# Mutating a nanobody against a DUF433 protein

The surface this nanobody covers, on a DUF433 domain-containing protein from Poribacteria bacterium, combines a partly nonpolar, partly acidic helical face with loops bearing basic residues. All structures and outcomes here are predictions, with no affinity measurement behind them.

Target sequence: MKKSMNKVNKMPKRTYKRVNLGKYIVADPYICHGKPTFKGTRKMVHCLIEAFESGFSIDELVDEAELPRAAIVEAIELAAKAVKKYYSVPYPKPKPIEEVIKEEAASSGGVTAGDKG

Starting nanobody: QVQLQESGGGLVQAGGSLRLSCAASGRLLFVQAMGWFRQAPGKEREFVATVDWKRGSTVYADFVKGRFTLSRDNAKNMVYLQMNSLKPEDTAVYYCGAGFDDELNVDEDYYDYWGQGTQVTVSS

Folding the sequences together gives this model.
């Protein structure tokens, strides 16, 4: 790391922003080309997620990855958020529950609103 | 922890061939790249070749292009460096490195674990 910086005659002021993704996970532009990693390591989060496809349990991953269980849980939560964010499609909004209840009360009563309006 | 053990070095005449092996063991879950570097006496360690562990793509230093072939055996957690047409200038200690970044890199600072090295000596 240190030797690469000498080559560029001090980094340009263009900011490469580190993004904090949770208690245990960060995307740092100077670590693993900015891919999410576990803080203090070069262990990429997507490698850990792929291990579940290979049949690892969470308990096995605690040992194999040498990470706290909470870090593994955070990685799963982050992956779930990413799935929702990237793959949701437009949809008709459901009515708020309060609006549904209000409409049902008005409809069943007919007479309560006095229908004067 | 990742442990790397090189083997296959030795003395060979110019024009000859050697095959270096690197065996990886330990906690390999995050290893994404394995590569070879070398260091001649009085010189800095220099990049030789690296392979993307998952995709199999390789990068070679210009000075070894066409003479060396890097290959991998994921089932055995091994990489191999086939070195042909060896020259006296190839004399060095050859080190195997393992890195966690899946972008192939020629900079030794991107490799997280190293073996102890194996000596290659090419006589004229």
């Amino acid at each position: 790391m240190k030797k690469s910086m000498n080559k560029v005659n001090k980094m340009p002021k263009r900011t490469y922003k580190r993004v904090n993704l949770g208690k245990y996970i960060v995307a740092d532009p100077y670590i693993c080309h900015g891919k999410p990693t576990f803080k203090g390591t070069r262990k990429m989060v997507h490698c850990l997620i792929e291990a579940f496809e290979s049949g690892f349990s969470i308990d096995e991953l605690v040992d194999e990855a040498e990470l706290p269980r909470a870090a593994i849980v955070e990685a799963i939560e982050l992956a779930a958020k990413a799935v929702k964010k990237y793959y949701s499609v437009p949809y008709p909004k459901p009515k708020p529950i309060e609006e549904v209840i209000k409409e049902e009360a008005a409809s069943s009563g007919g007479v309560t609103a006095g229908d004067k309006g | 922890q990742v442990q790397l053990q090189e083997s296959g070095g030795g003395l060979v005449q110019a024009g000859g061939s050697l095959r270096l092996s690197c065996a990886a063991s330990g906690r390999l879950l995050f290893v994404q790249a394995m590569g070879w570097f070398r260091q001649a006496p009085g010189k800095e360690r220099e990049f030789v070749a690296t392979v993307d562990w998952k995709r199999g793509s390789t990068v070679y230093a210009d000075f070894v292009k066409g003479r060396f072939t890097l290959s991998r055996d994921n089932a055995k957690n091994m990489v191999y460096l086939q070195m042909n047409s060896l020259k006296p200038e190839d004399t060095a200690v050859y080190y195997c490195g393992a890195g966690f970044d899946d972008e192939l890199n020629v900079d030794e600072d991107y490799y997280d674990y190293w073996g102890q090295g194996t000596q290659v000596t090419v006589s004229s």

Numbering is sequential along each chain, not by an antibody scheme. Initially, the binder's CDR1 lies against target C47, L48 and D63 through E66, while CDR3 meets target H33, K35 and R42. Each mutant is built on and compared with the incumbent, the best design so far.

## Y110T

Y110T is predicted to be beneficial and becomes the incumbent. This CDR3 position hydrogen-bonds to target R42 through its backbone, with either tyrosine or threonine. The aromatic ring appears dispensable, but the unchanged contact does not explain the gain.

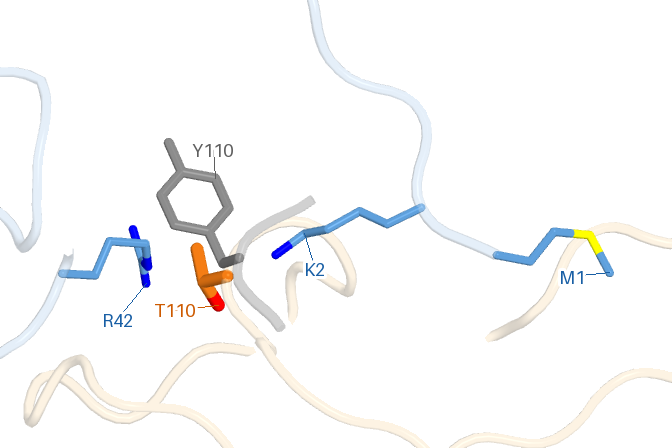
Y110T near target M1, K2 and R42, with the old side chain gray, the new one orange and target residues blue. Here and below, any dashes link polar atoms that lie close in one sampled model; some don't hold up in repeat predictions, and the text doesn't count them.

## W53L + T110Q

W53L + T110Q outperforms in silico, and both mutations are kept. Neither tryptophan nor leucine at CDR2 position 53 touches the target consistently, and Q110 preserves the backbone bond to target R42. The contacts single out neither mutation as the cause.

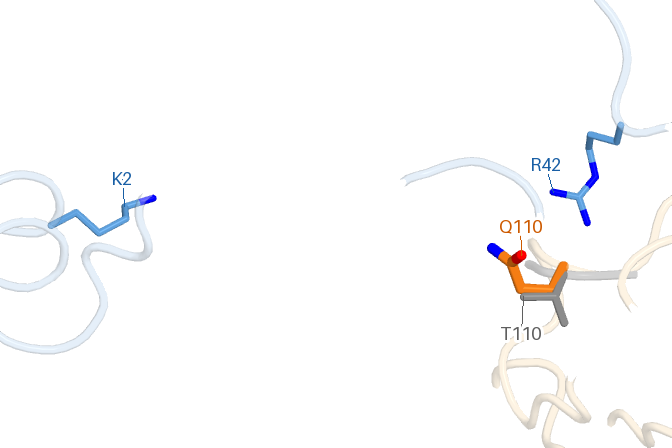
T110Q with target K2 and R42.

## L29N + Q32H

The calculation strongly disfavors L29N + Q32H, so the incumbent stays. In CDR1, L29 rests against target E64 and A65. Asparagine keeps E64 and adds a backbone hydrogen bond to it, but loses A65, while H32 meets target C47 as glutamine does. A polar amide may suit position 29 poorly, though the histidine could also be responsible.

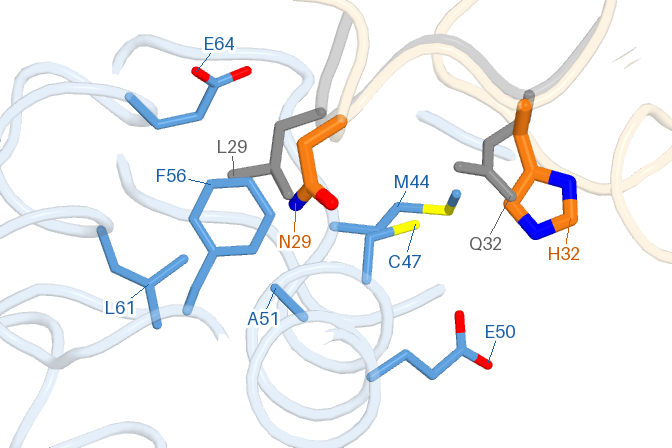
L29N + Q32H among target C47, A51, F56 and E64.

## L28V + D102Y + N105S + D112E

L28V + D102Y + N105S + D112E underperforms in silico and is dropped. Tyrosine at CDR3 position 102 still lies against target M44, but gives up aspartate's salt bridge to target K35 and hydrogen bond to target H46, a plausible cost. The other changes look milder: V28 grazes target E64 as before, S105 loses a faint contact with target H33, and E112 retains the salt bridge to target R42.

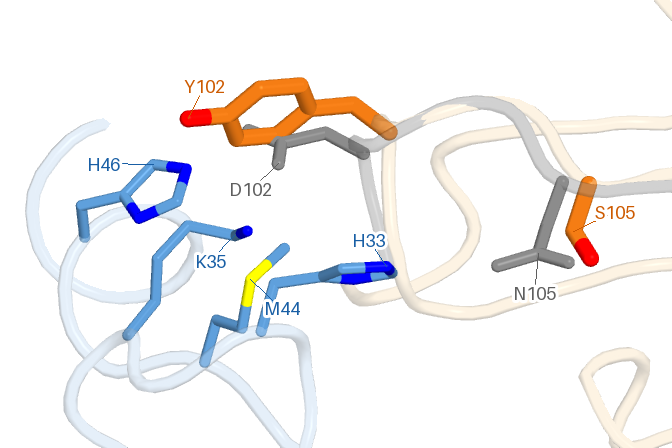
D102Y + N105S beside target H33, K35, M44 and H46.

## L29F + D112P

L29F + D112P is predicted to be strongly deleterious and is discarded. Phenylalanine reaches a nonpolar patch formed by target A51, F56, L61 and A65, but binder R27 loses its salt bridge to target D63 and its contact with E64. Proline at CDR3 position 112 abandons target R42 altogether. The lost charge pairs probably outweigh the added packing and a new hydrogen bond from binder D101 to the target H33 backbone.

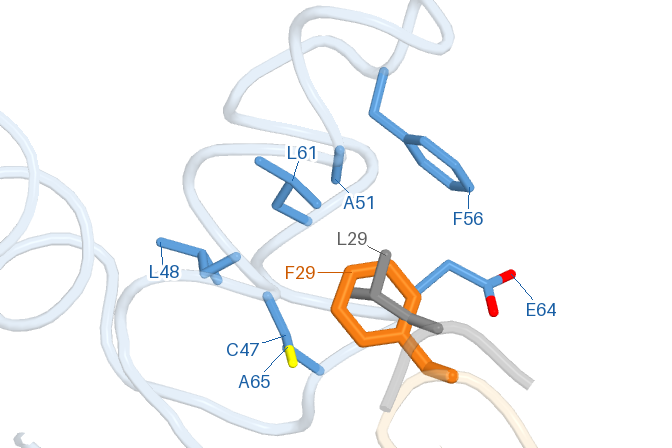
L29F with target A51, F56, L61 and A65.

## G26Y + F100D + D101S + D112L

G26Y + F100D + D101S + D112L underperforms badly in silico and is not kept. No reliable pose emerges, so only the old contacts offer clues. The mutant removes the carboxylates that pair with target K35 (D101) and R42 (D112), along with the F100 ring lying against target R42 and K43. It also puts a bulky residue where G26 skims target E64.

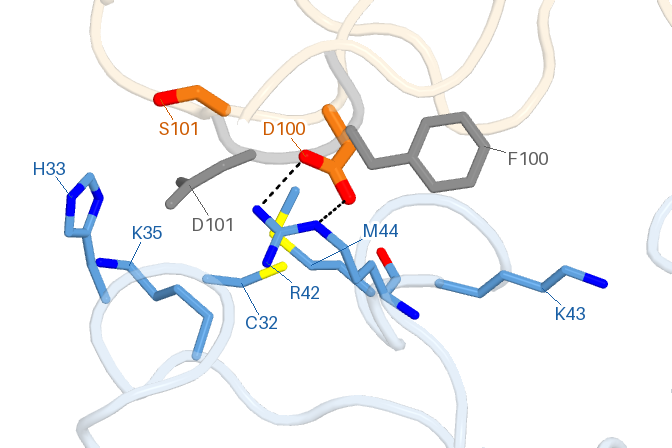
F100D + D101S with target H33, K35, R42 and K43.

## L29I + F100L + N105E + E108L

The calculation favors L29I + F100L + N105E + E108L, which becomes the incumbent. Isoleucine trades target A65 for A51 and F56 while holding E64, and neighboring binder F30 gains target F38. In CDR3, E105 turns a glancing contact with target H33 into packing and a hydrogen bond. L100 keeps target R42 but not K43, and position 108 makes no lasting contact either way. Better nonpolar fit and the new bond are both plausible contributors, though neither is tested alone.

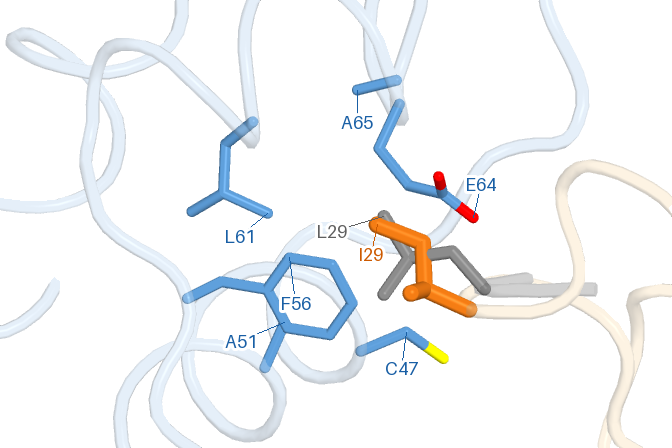
L29I among target A51, F56, E64 and A65.

## I29S + D102E

I29S + D102E is predicted to be deleterious, leaving the incumbent in place. Serine hydrogen-bonds to target E64 but lets go of A51 and F56, and binder F30 loses target F38. E102 reproduces the aspartate's contacts, yet binder D101 loses its salt bridge to target K35. The new polar bonds apparently cannot make up for these losses.

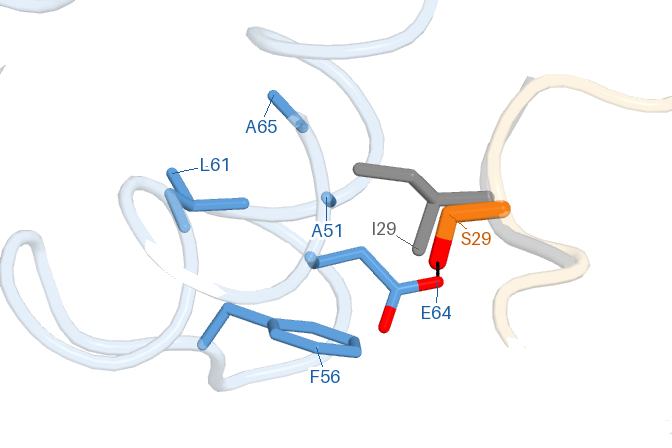
I29S near target A51, F56 and E64.

## E103D

E103D is predicted to be neutral and is not carried forward. The shorter CDR3 acid stays against target H33 and adds a salt bridge to target K35. That lysine already pairs with binder D101 and D102, so another partner may add little.

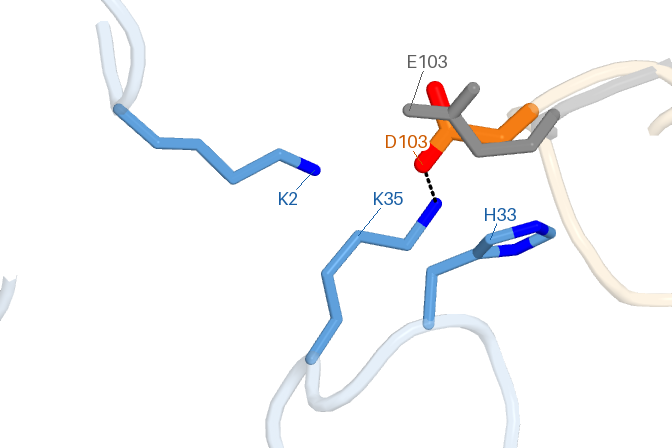
E103D with target H33 and K35.

## I29H + K54R + D101I + D112E

I29H + K54R + D101I + D112E is heavily disfavored by the calculation and is set aside, with no dependable pose. K54R in CDR2 and D112E conserve the charges that pair with target E50 and R42, respectively. The likelier culprits are a polar ring replacing I29 beside target A51 and F56, and an isoleucine that cannot replicate D101's bonds to target H33 and K35.

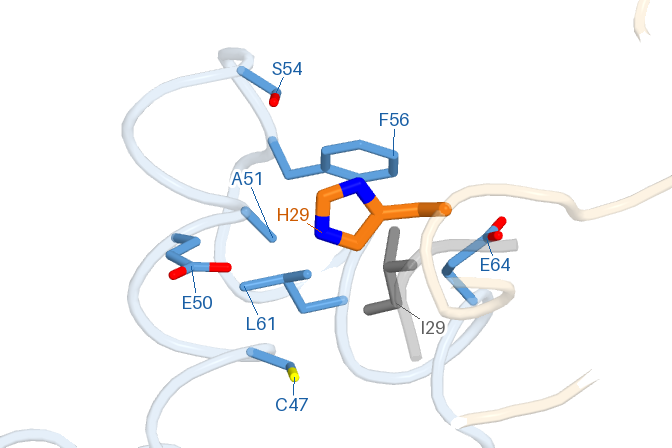
I29H amid target E50, A51, F56 and E64.

## I29P + V31T + L100Q + E105N

I29P + V31T + L100Q + E105N underperforms by a wide margin in silico and is rejected. The pose shifts. Q100 moves from packing against target R42 to hydrogen-bonding with the R42 and M44 backbone, and P29 swaps target A51 for L61. Binder R27 gains target F56 but loses D63 and E64, while N105 releases target H33. Position 31 remains without a stable contact. Proline may reshape CDR1, costing more than the new bonds return.

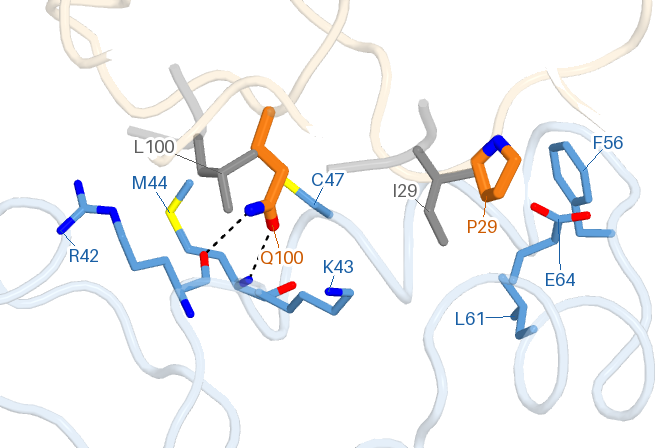
I29P + L100Q with target R42, M44, F56 and L61.

## L100I + D101S + D102S + Q110Y

A strongly deleterious effect is predicted for L100I + D101S + D102S + Q110Y, so the incumbent stands. I100 still meets target R42, but the serines forfeit both aspartates' salt bridges to target K35 and their hydrogen bonds to target H33 and H46. Y110 loses glutamine's backbone and side-chain bonds to target R42. Binder E103 picks up target K35, seemingly too little to replace this polar network.

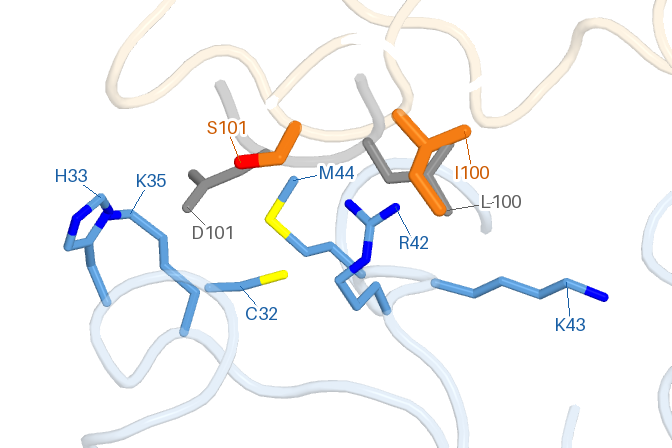
D101S + L100I near target C32, H33, K35 and R42.

## G26N + I29Y + F30L + D112N

The calculation sharply disfavors G26N + I29Y + F30L + D112N, which yields no trustworthy pose and is dropped. In the incumbent, F30 nestles among target F38, K43, C47, L48 and A65, a space leucine may fill less well. Y29 brings bulk and a hydroxyl to the nonpolar patch, N112 lacks the charge that pairs with target R42, and N26 replaces a flexible glycine. Their effects cannot be separated.

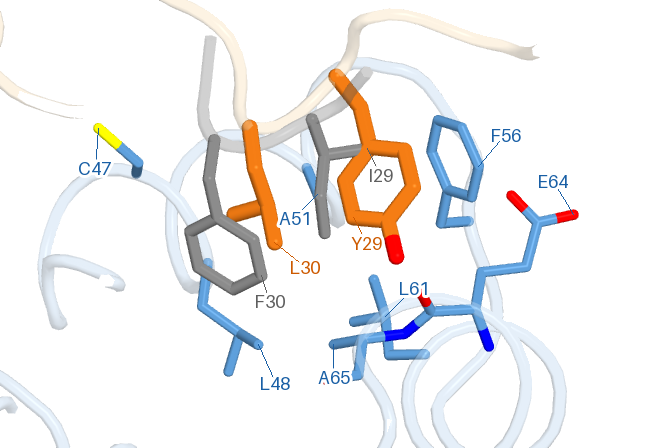
F30L + I29Y with target C47, L48, F56 and A65.

## D102E + D112S

D102E + D112S underperforms in silico and is not adopted. E102 holds target K35 and H46 but slips off M44. S112 only brushes target R42, losing the salt bridge, and binder Q110 loses its backbone bond to the same arginine. A looser grip on R42 is a reasonable explanation, although the longer acid at 102 may contribute.

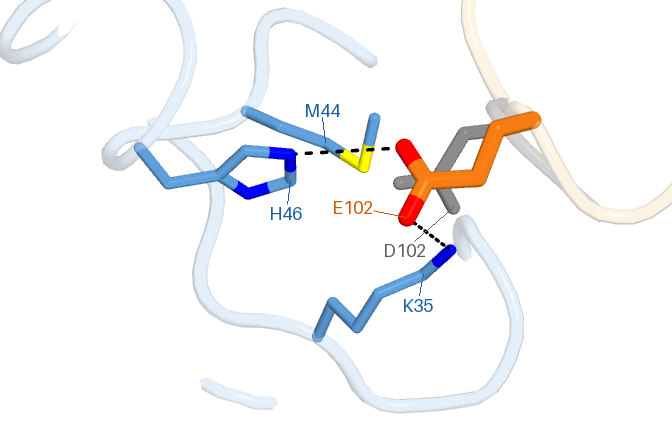
D102E beside target K35, M44 and H46.

## R27K + I29F + F30R + D101Q

R27K + I29F + F30R + D101Q is predicted to be highly deleterious and is discarded, with its pose uncertain. R30 introduces charge into a largely nonpolar site beside target K43, and Q101 cannot form aspartate's salt bridge to target K35. Lysine may also fail to match R27's reach across target D63 and E66, while F29 enlarges the side chain facing target A51 and F56.

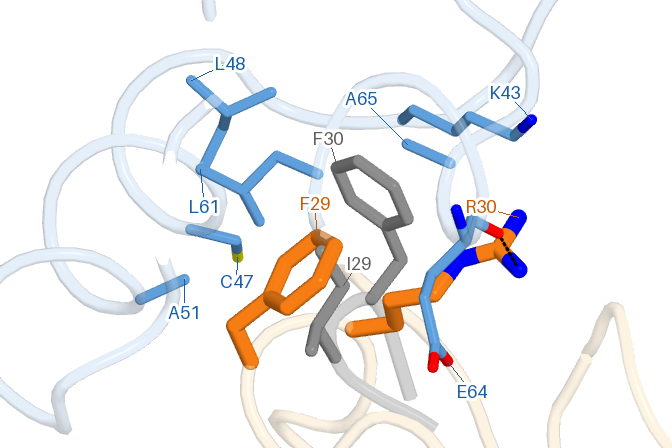
I29F + F30R among target K43, C47, L48 and A51.

## What the target wants

The best design is the last incumbent, carrying L29I + W53L + F100L + N105E + E108L + Y110Q. It far outperforms the starting nanobody in silico, and its interface is modelled with confidence.

Final nanobody: QVQLQESGGGLVQAGGSLRLSCAASGRLIFVQAMGWFRQAPGKEREFVATVDLKRGSTVYADFVKGRFTLSRDNAKNMVYLQMNSLKPEDTAVYYCGAGLDDELEVDLDQYDYWGQGTQVTVSS

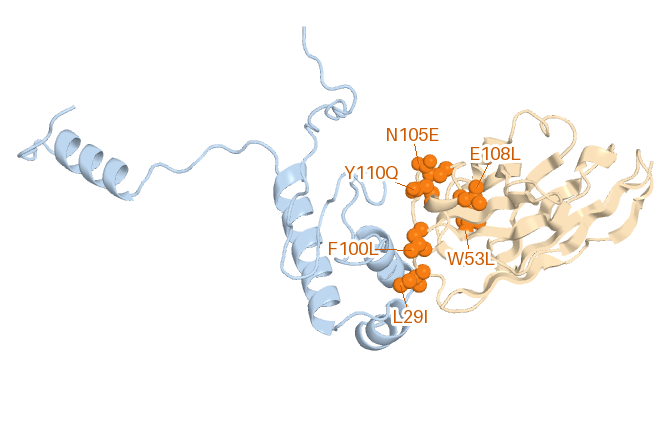
The final complex, with the target pale blue, the binder pale orange and side chains that differ from the start as orange spheres.

On the helical face, the predictions favor an aliphatic residue at binder position 29, with isoleucine reaching target A51 and F56, and phenylalanine at 30 against target F38, C47 and L48. Positive side chains flank this core: binder R27 pairs with target D63 and E66, and binder K54 with target E50.

Against the loops, they favor acids in CDR3. Binder D101 and D102 engage target K35 and, respectively, H33 and H46. Binder E105 also bonds to target H33, and position 103 accepts either acid. Target R42 is held by binder D112, with support from L100 and Q110.

The predictions argue against polar, aromatic or proline residues at binder position 29, and against replacing F30 or the aspartates at 101, 102 and 112. Even mutants with glutamate at 102 or 112 fall behind. These mutations always come with others, so the lesson rests on recurring patterns and does not establish the effect of any one alone.